# Nanobody design against an SRPBCC family protein from Streptomycetaceae

Target sequence: MTSSRHTLTRSVVLPAAPADVWSAIGDFHGLGDWHPYVPPSTTDAEDDGIRVFTVEGKVVAREKLLAPVLGVEDHAAYTYTVLDPMLPIADYVATLAVRPHAEGSEVVWSARYESTEEAAAQVEAVFGDGTYGTGLAALQAKFG

Starting nanobody binder, numbered sequentially like the target: EVQLVESGGGLVQAGGSLRLSCVASGIINFGTALAWYRQPPGNERDWVATIWLVMTFYADSVKGRFTVSRDNAKNTLYLQMNSLEPEDTATYYCWDSKREIWGQGTLVTVSS

A model of the two together, with the target as the first chain:
Amino acid sequence: MTSSRHTLTRSVVLPAAPADVWSAIGDFHGLGDWHPYVPPSTTDAEDDGIRVFTVEGKVVAREKLLAPVLGVEDHAAYTYTVLDPMLPIADYVATLAVRPHAEGSEVVWSARYESTEEAAAQVEAVFGDGTYGTGLAALQAKFG
Amino acid sequence: EVQLVESGGGLVQAGGSLRLSCVASGIINFGTALAWYRQPPGNERDWVATIWLVMTFYADSVKGRFTVSRDNAKNTLYLQMNSLEPEDTATYYCWDSKREIWGQGTLVTVSS
């Protein structure tokens, strides 16, 4: 039952300027506008830094914006955490970022979290491939 | 009190199939991720498959051979295991993410 620190990263290079990419993905409350498997979210009534995902009238995920990292020289990012996580993780902090690349932009979607070793494989599949990987593939189709 | 009870394990020859069930004694929340893990004899517990909402996820070692599903009306999680190999021999556990609880496990033995 020993938990340890893990990291998760997925990335893609897009043939578009960082500002154009960030215009598409930089709205914390707009994840469902571009991610093919994420439903539209709503904003929490008492905390406008929380995005709430609902399926069939039931809340299935809540995520809290921790700190928007304002863009500097075409770098932009935001960080967030997962409230009441649906996987066996703790202290999950994720970052969605865009930065310049020689061929356009690089989007990096990453996270750090605590879990057991056996649960980390589940997190890589569900969040890494299922959420980050599919979202980045959709951006590649959109901009590429 | 919610309990998870696995069943369906047993002895099967390589190439065979088994279907495992995991029944919860209480209502499983729609948004709960449910998973199968397995512990081979003398080894650490490994993740096998997860179902969350309508999405399914599998460890590389079982992709294409195993299928996870759920029946919310029966509070039951299933694992259909096809093309079984001796390395699939393990005690299989179900797991409920919301309650952070495990079942007792069901032993699957795959003979050559």

All structures and binding effects described here were computed rather than measured.

## Step 1: L to V at position 53, F to Y at position 57

These CDR2 swaps were predicted to weaken binding relative to the parent, the best design so far. Binder V53 kept the leucine's contact with target V60 and added V55. However, F57 had lain against the target's helical A125 and V126, and the more polar tyrosine held only V126.

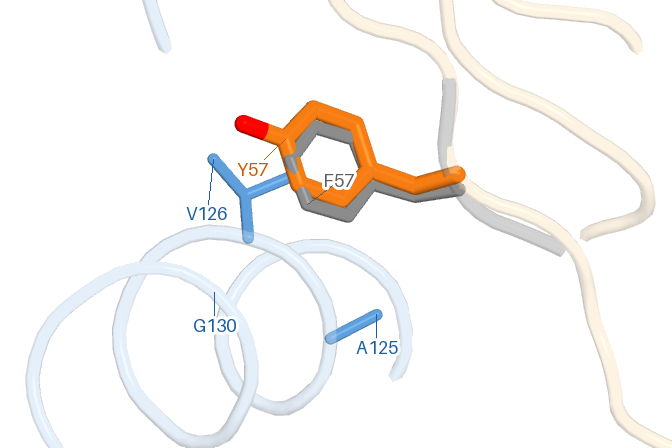
F to Y at position 57 beside target A125, V126 and G130, with the old side chain gray, the new one orange and the target blue. In every panel, a dashed line is a polar contact in that particular model; a bond that most other predictions lack is treated as absent in the text.

## Step 2: F to I at position 30, F to N at position 57

Predicted affinity fell sharply with this pair. In the parent, CDR1 residue F30 rested on target V55, K58 and V60, while F57 covered A125 and V126. Small, polar asparagine seems ill suited to that nonpolar helix surface, but the variant could not be placed reliably, leaving the cause open.

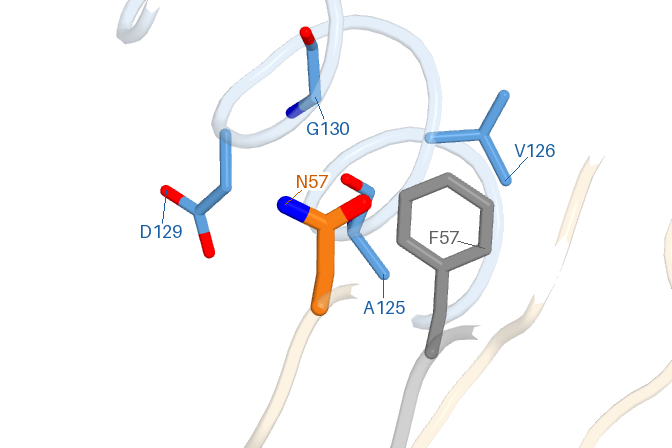
F to N at position 57 near target A125, V126, D129 and G130.

## Step 3: A to F at position 35

This CDR1 swap brought a large predicted loss. The binder's alanine had only grazed target Q122, and the variant had no dependable binding geometry. There may have been too little room for a ring.

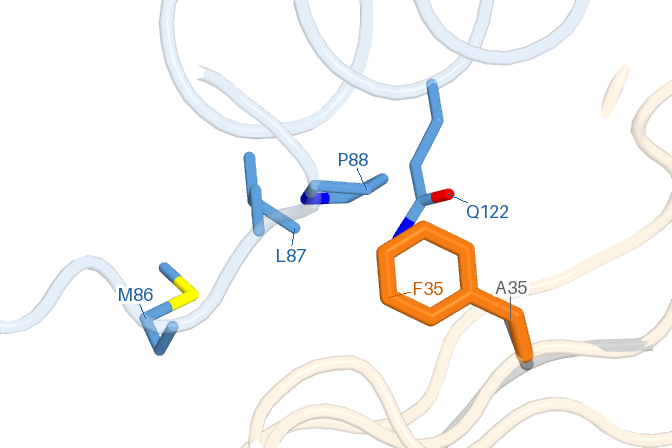
A to F at position 35, overlaid on the parent's pose, near target M86, L87, P88 and Q122.

## Step 4: G to Y at position 31, L to Y at position 53

The two tyrosines were predicted to impair binding. In CDR1, Y31 packed against target V60, which glycine had only brushed. Y53, though, gave up V60 and scarcely reached the target's Y37, and binder A33 lost target M86. The added bulk may have disturbed the loops' fit.

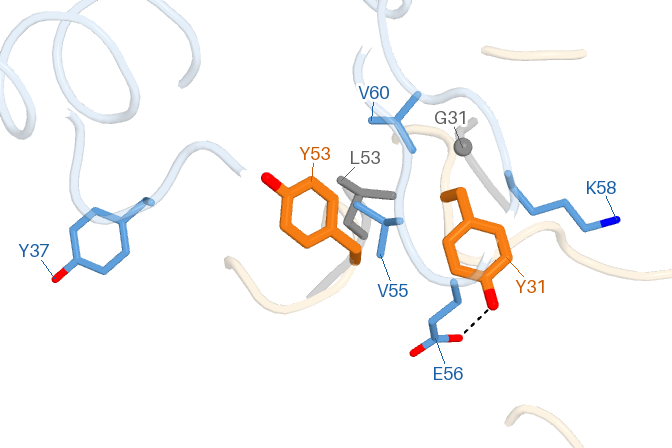
G to Y at position 31 and L to Y at position 53 near target Y37, V55, K58 and V60.

## Step 5: N to D at position 29, F to V at position 30

Predicted affinity rose with these CDR1 swaps, and the variant became the parent. Binder N29 had lacked a stable partner, whereas D29 lay against target K58, plausibly helped by their opposite charges. V30 kept target V55 and K58 but released V60. Binder L53 also reached V55, while S97 lost its hydrogen bond to the target's M86 backbone. Neither swap could be credited alone.

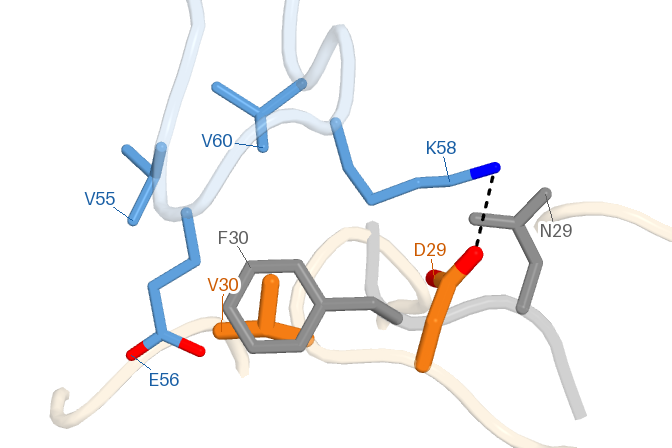
N to D at position 29 and F to V at position 30 beside target V55, E56, K58 and V60.

## Step 6: G to D at position 31, S to T at position 97

Together, these swaps were predicted to diminish binding greatly. Binder D31 formed a salt bridge with target K58 and packed on V60. In CDR3, where serine had rested on target M86, T97 hydrogen-bonded to that residue's backbone and touched L87 and P88. The binder's framework Y37 traded its hydrogen bond to target Q122 for one to the E118 backbone. These mostly attractive contacts did not explain the outcome.

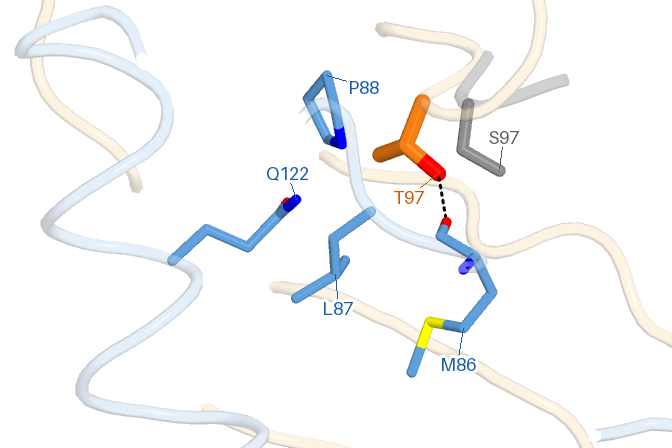
S to T at position 97, with the parent overlaid on the new pose, near target M86, L87, P88 and Q122.

## Step 7: A to V at position 33

Enlarging this CDR1 residue produced a predicted loss. Alanine had sat against target M86; valine met L87 and V126 instead. Binder T50 gained packing on target Q122 as framework W47 lost it, suggesting that the branched side chain shifted the fit.

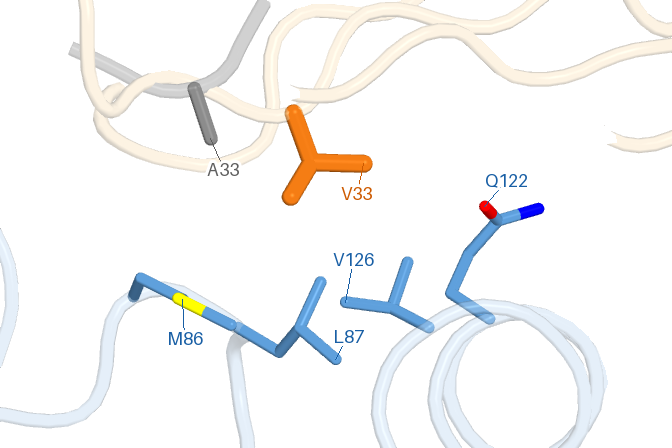
A to V at position 33 among target M86, L87, Q122 and V126.

## Step 8: W to L at position 52

Leucine at this CDR2 site was predicted to weaken binding. The binder's tryptophan had spanned target V60 and M86, but leucine reached only M86. Hydrophobic character alone apparently could not replace the broad ring.

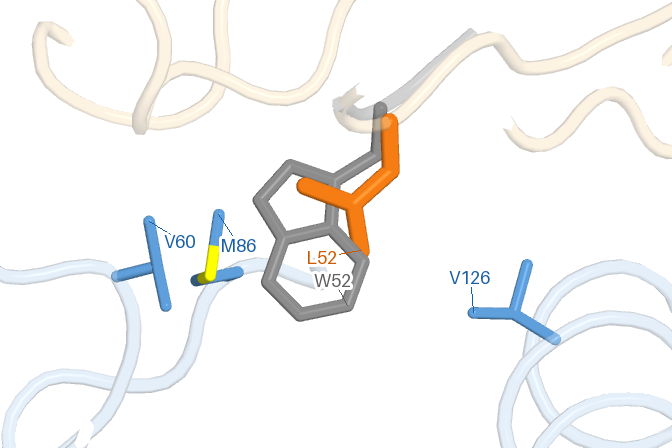
W to L at position 52 near target V60, M86 and V126.

## Step 9: F to S at position 57

With serine here, predicted affinity fell steeply. Binder F57 had covered target A125, V126 and G130. Serine kept only A125 and hydrogen-bonded to target D129, probably poor compensation for the lost nonpolar packing. The binder's Y37 and W47 also lost packing on target E118 and Q122, respectively.

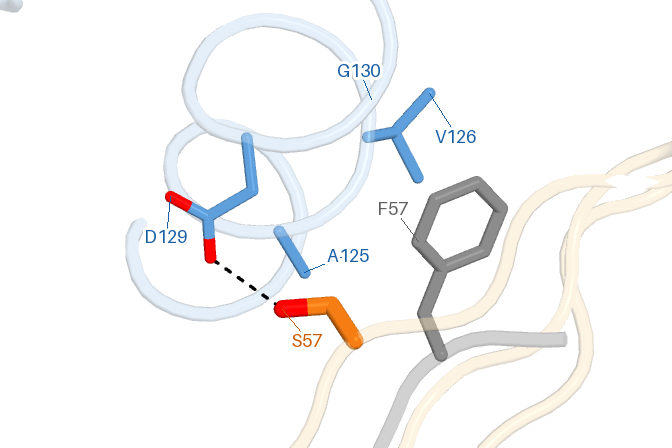
F to S at position 57 beside target A125, V126, D129 and G130.

## Step 10: W to I at position 52

Isoleucine was predicted to impair binding. It retained target M86 and picked up V126, but lost the tryptophan's contact with V60. As with leucine, a smaller aliphatic side chain seemed to fill the site less well.

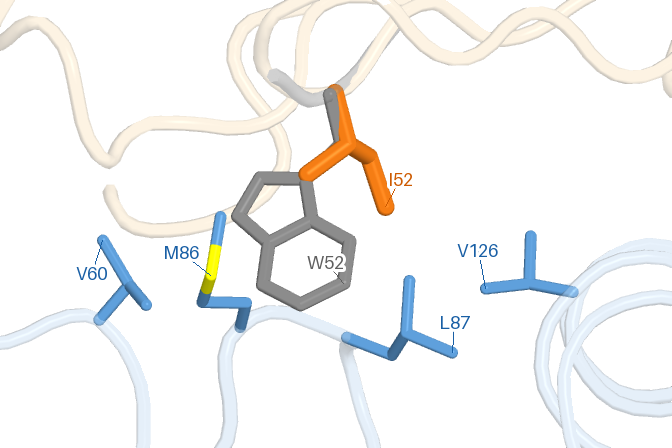
W to I at position 52 among target V60, M86, L87 and V126.

## Step 11: F to W at position 57

This swap left predicted affinity essentially unchanged, and the parent was kept. Tryptophan still covered target A125 and V126, though no longer G130. A large aromatic face seemed to suit this helix, with no benefit from extra size.

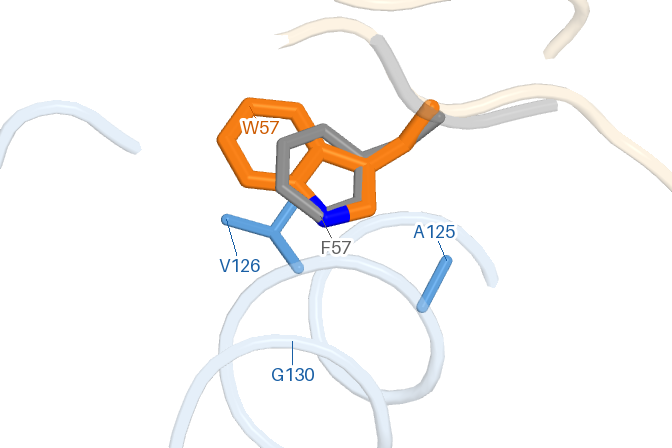
F to W at position 57 beside target A125, V126 and G130.

## Step 12: M to R at position 55

Arginine at this CDR2 position was predicted to boost binding and was carried forward. The binder's methionine had made no lasting contact. R55 packed against the target's Y37 and G130 and hydrogen-bonded to the G130 backbone. Its long chain and hydrogen-donating tip probably let an idle position join the interface.

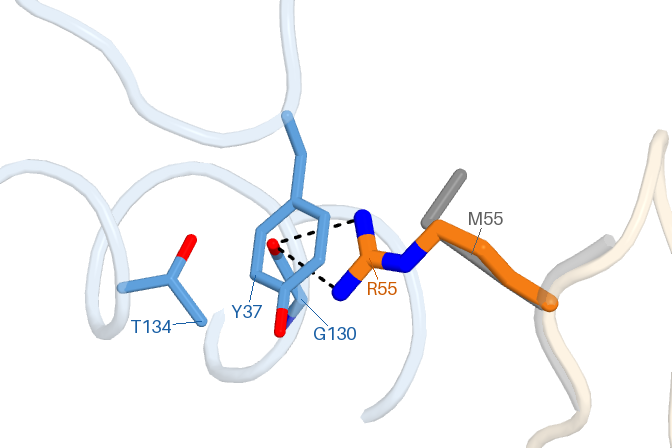
M to R at position 55 near target Y37, G130 and T134.

## Step 13: S to G at position 97, K to R at position 98

These CDR3 swaps yielded a predicted gain, and both entered the parent. Binder K98 had sat near the like charge of target K58. R98, though also positive, hydrogen-bonded to the target's V59 backbone and packed on M86, which G97 now only skimmed. Binder W52 gained target V126 and F127, and V30 gained E56. Glycine may have made room for the arginine, but their effects were not separated.

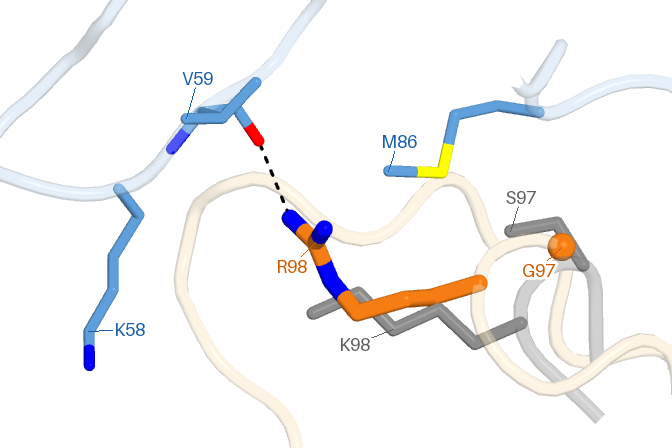
S to G at position 97 and K to R at position 98 near target K58, V59 and M86.

## Step 14: V to Y at position 30, A to K at position 33

This CDR1 pair was predicted to weaken binding severely, and no trustworthy pose emerged. Binder V30 had touched target E56 and K58, and A33 had touched M86. Since valine at position 33 had already been unfavorable, a long, charged lysine in that nonpolar spot was a plausible cause, though tyrosine may have contributed.

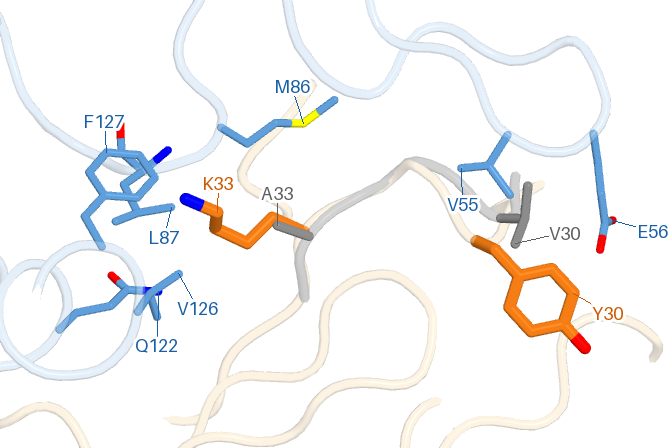
V to Y at position 30 and A to K at position 33, overlaid on the parent's pose, near target V55, E56, M86 and L87.

## Step 15: T to V at position 32, W to H at position 52

A large predicted loss followed these swaps. In CDR1, V32 lost the threonine's faint contact with target M86. W52 had nestled among target M86, L87, V126 and F127, whereas the smaller, more polar histidine kept only M86, likely leaving that hydrophobic site underfilled. Binder R98 also lost M86, and its backbone hydrogen bond moved from target V59 to V60.

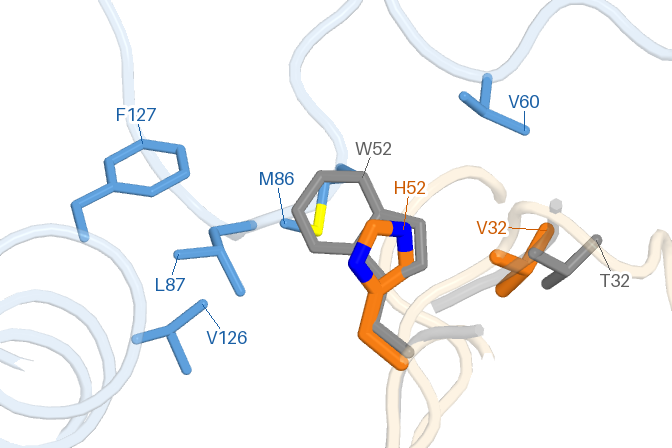
T to V at position 32 and W to H at position 52 near target M86, L87, V126 and F127.

## Step 16: G to M at position 31, L to Y at position 53

Predicted affinity fell markedly with this combination. Binder M31 packed along target K58, V59 and V60, a strand glycine had hardly touched. Y53 exchanged the leucine's packing on target V55 and V60 for a hydrogen bond to the target's Y37 backbone. Binder W52 lost V126 and F127, and F57 lost G130, suggesting that the added bulk eased CDR2 away from the target helix.

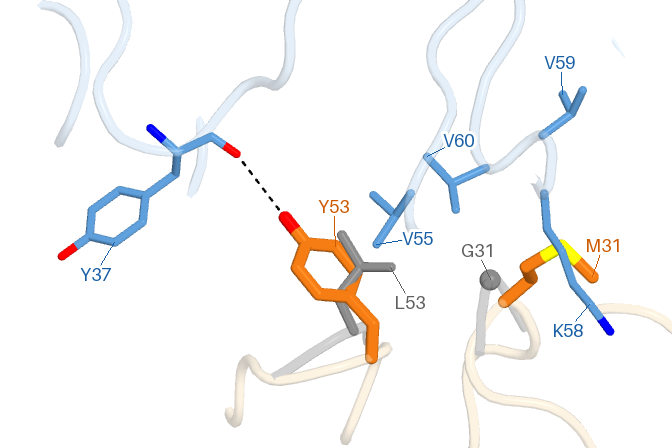
G to M at position 31 and L to Y at position 53 near target Y37, V55, K58, V59 and V60.

## Step 17: T to I at position 50, F to M at position 57

These CDR2 swaps were predicted to impair binding heavily, and the variant's placement was uncertain. Binder T50 had touched target V126 and hydrogen-bonded to Q122, a bond isoleucine's side chain cannot make. Methionine removed the ring that had covered target A125, V126 and G130. Either change could have been responsible.

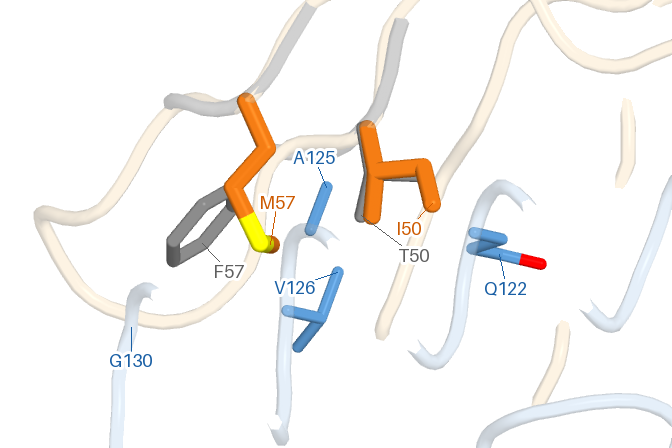
T to I at position 50 and F to M at position 57, overlaid on the parent's pose, near target Q122, A125, V126 and G130.

## The resulting design

The best design came from step 13 and combined the swaps of steps 5, 12 and 13. It was predicted to bind far more strongly than the starting nanobody, with a confidently modelled interface.

Final sequence: EVQLVESGGGLVQAGGSLRLSCVASGIIDVGTALAWYRQPPGNERDWVATIWLVRTFYADSVKGRFTVSRDNAKNTLYLQMNSLEPEDTATYYCWDGRREIWGQGTLVTVSS

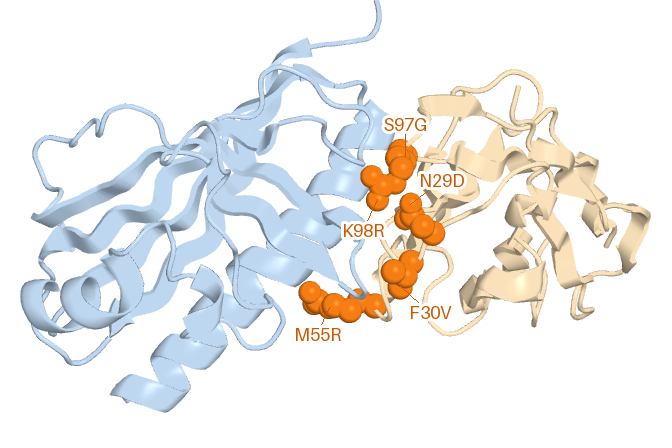
The final complex, with the target pale blue, the binder pale orange and side chains changed from the start as orange spheres.

## What the target wanted from a binder

The predictions favored large aromatic side chains on the target's nonpolar surfaces: binder W52 among M86, L87, V126 and F127, and F or W at position 57 over A125 and V126. Binder Y37, W47 and T50 gathered around target Q122, with Y37 and T50 supplying hydrogen bonds, while W95 rested on target P88. Of these, only T50 was varied, and never alone.

Around that core, the predictions favored R55 reaching the target's G130 backbone, R98 paired with G97 and reaching its V59 backbone, and D29 paired with V30 beside its K58. Leucine at position 53 suited target V55 and V60.

The predictions argued against shrinking binder position 52, putting a small polar residue at 57, or enlarging A33 or A35. Replacing G31 or L53 was also unfavorable, although only tried in paired swaps. Even a new salt bridge or hydrogen bond did not ensure a predicted gain, particularly when existing packing was lost.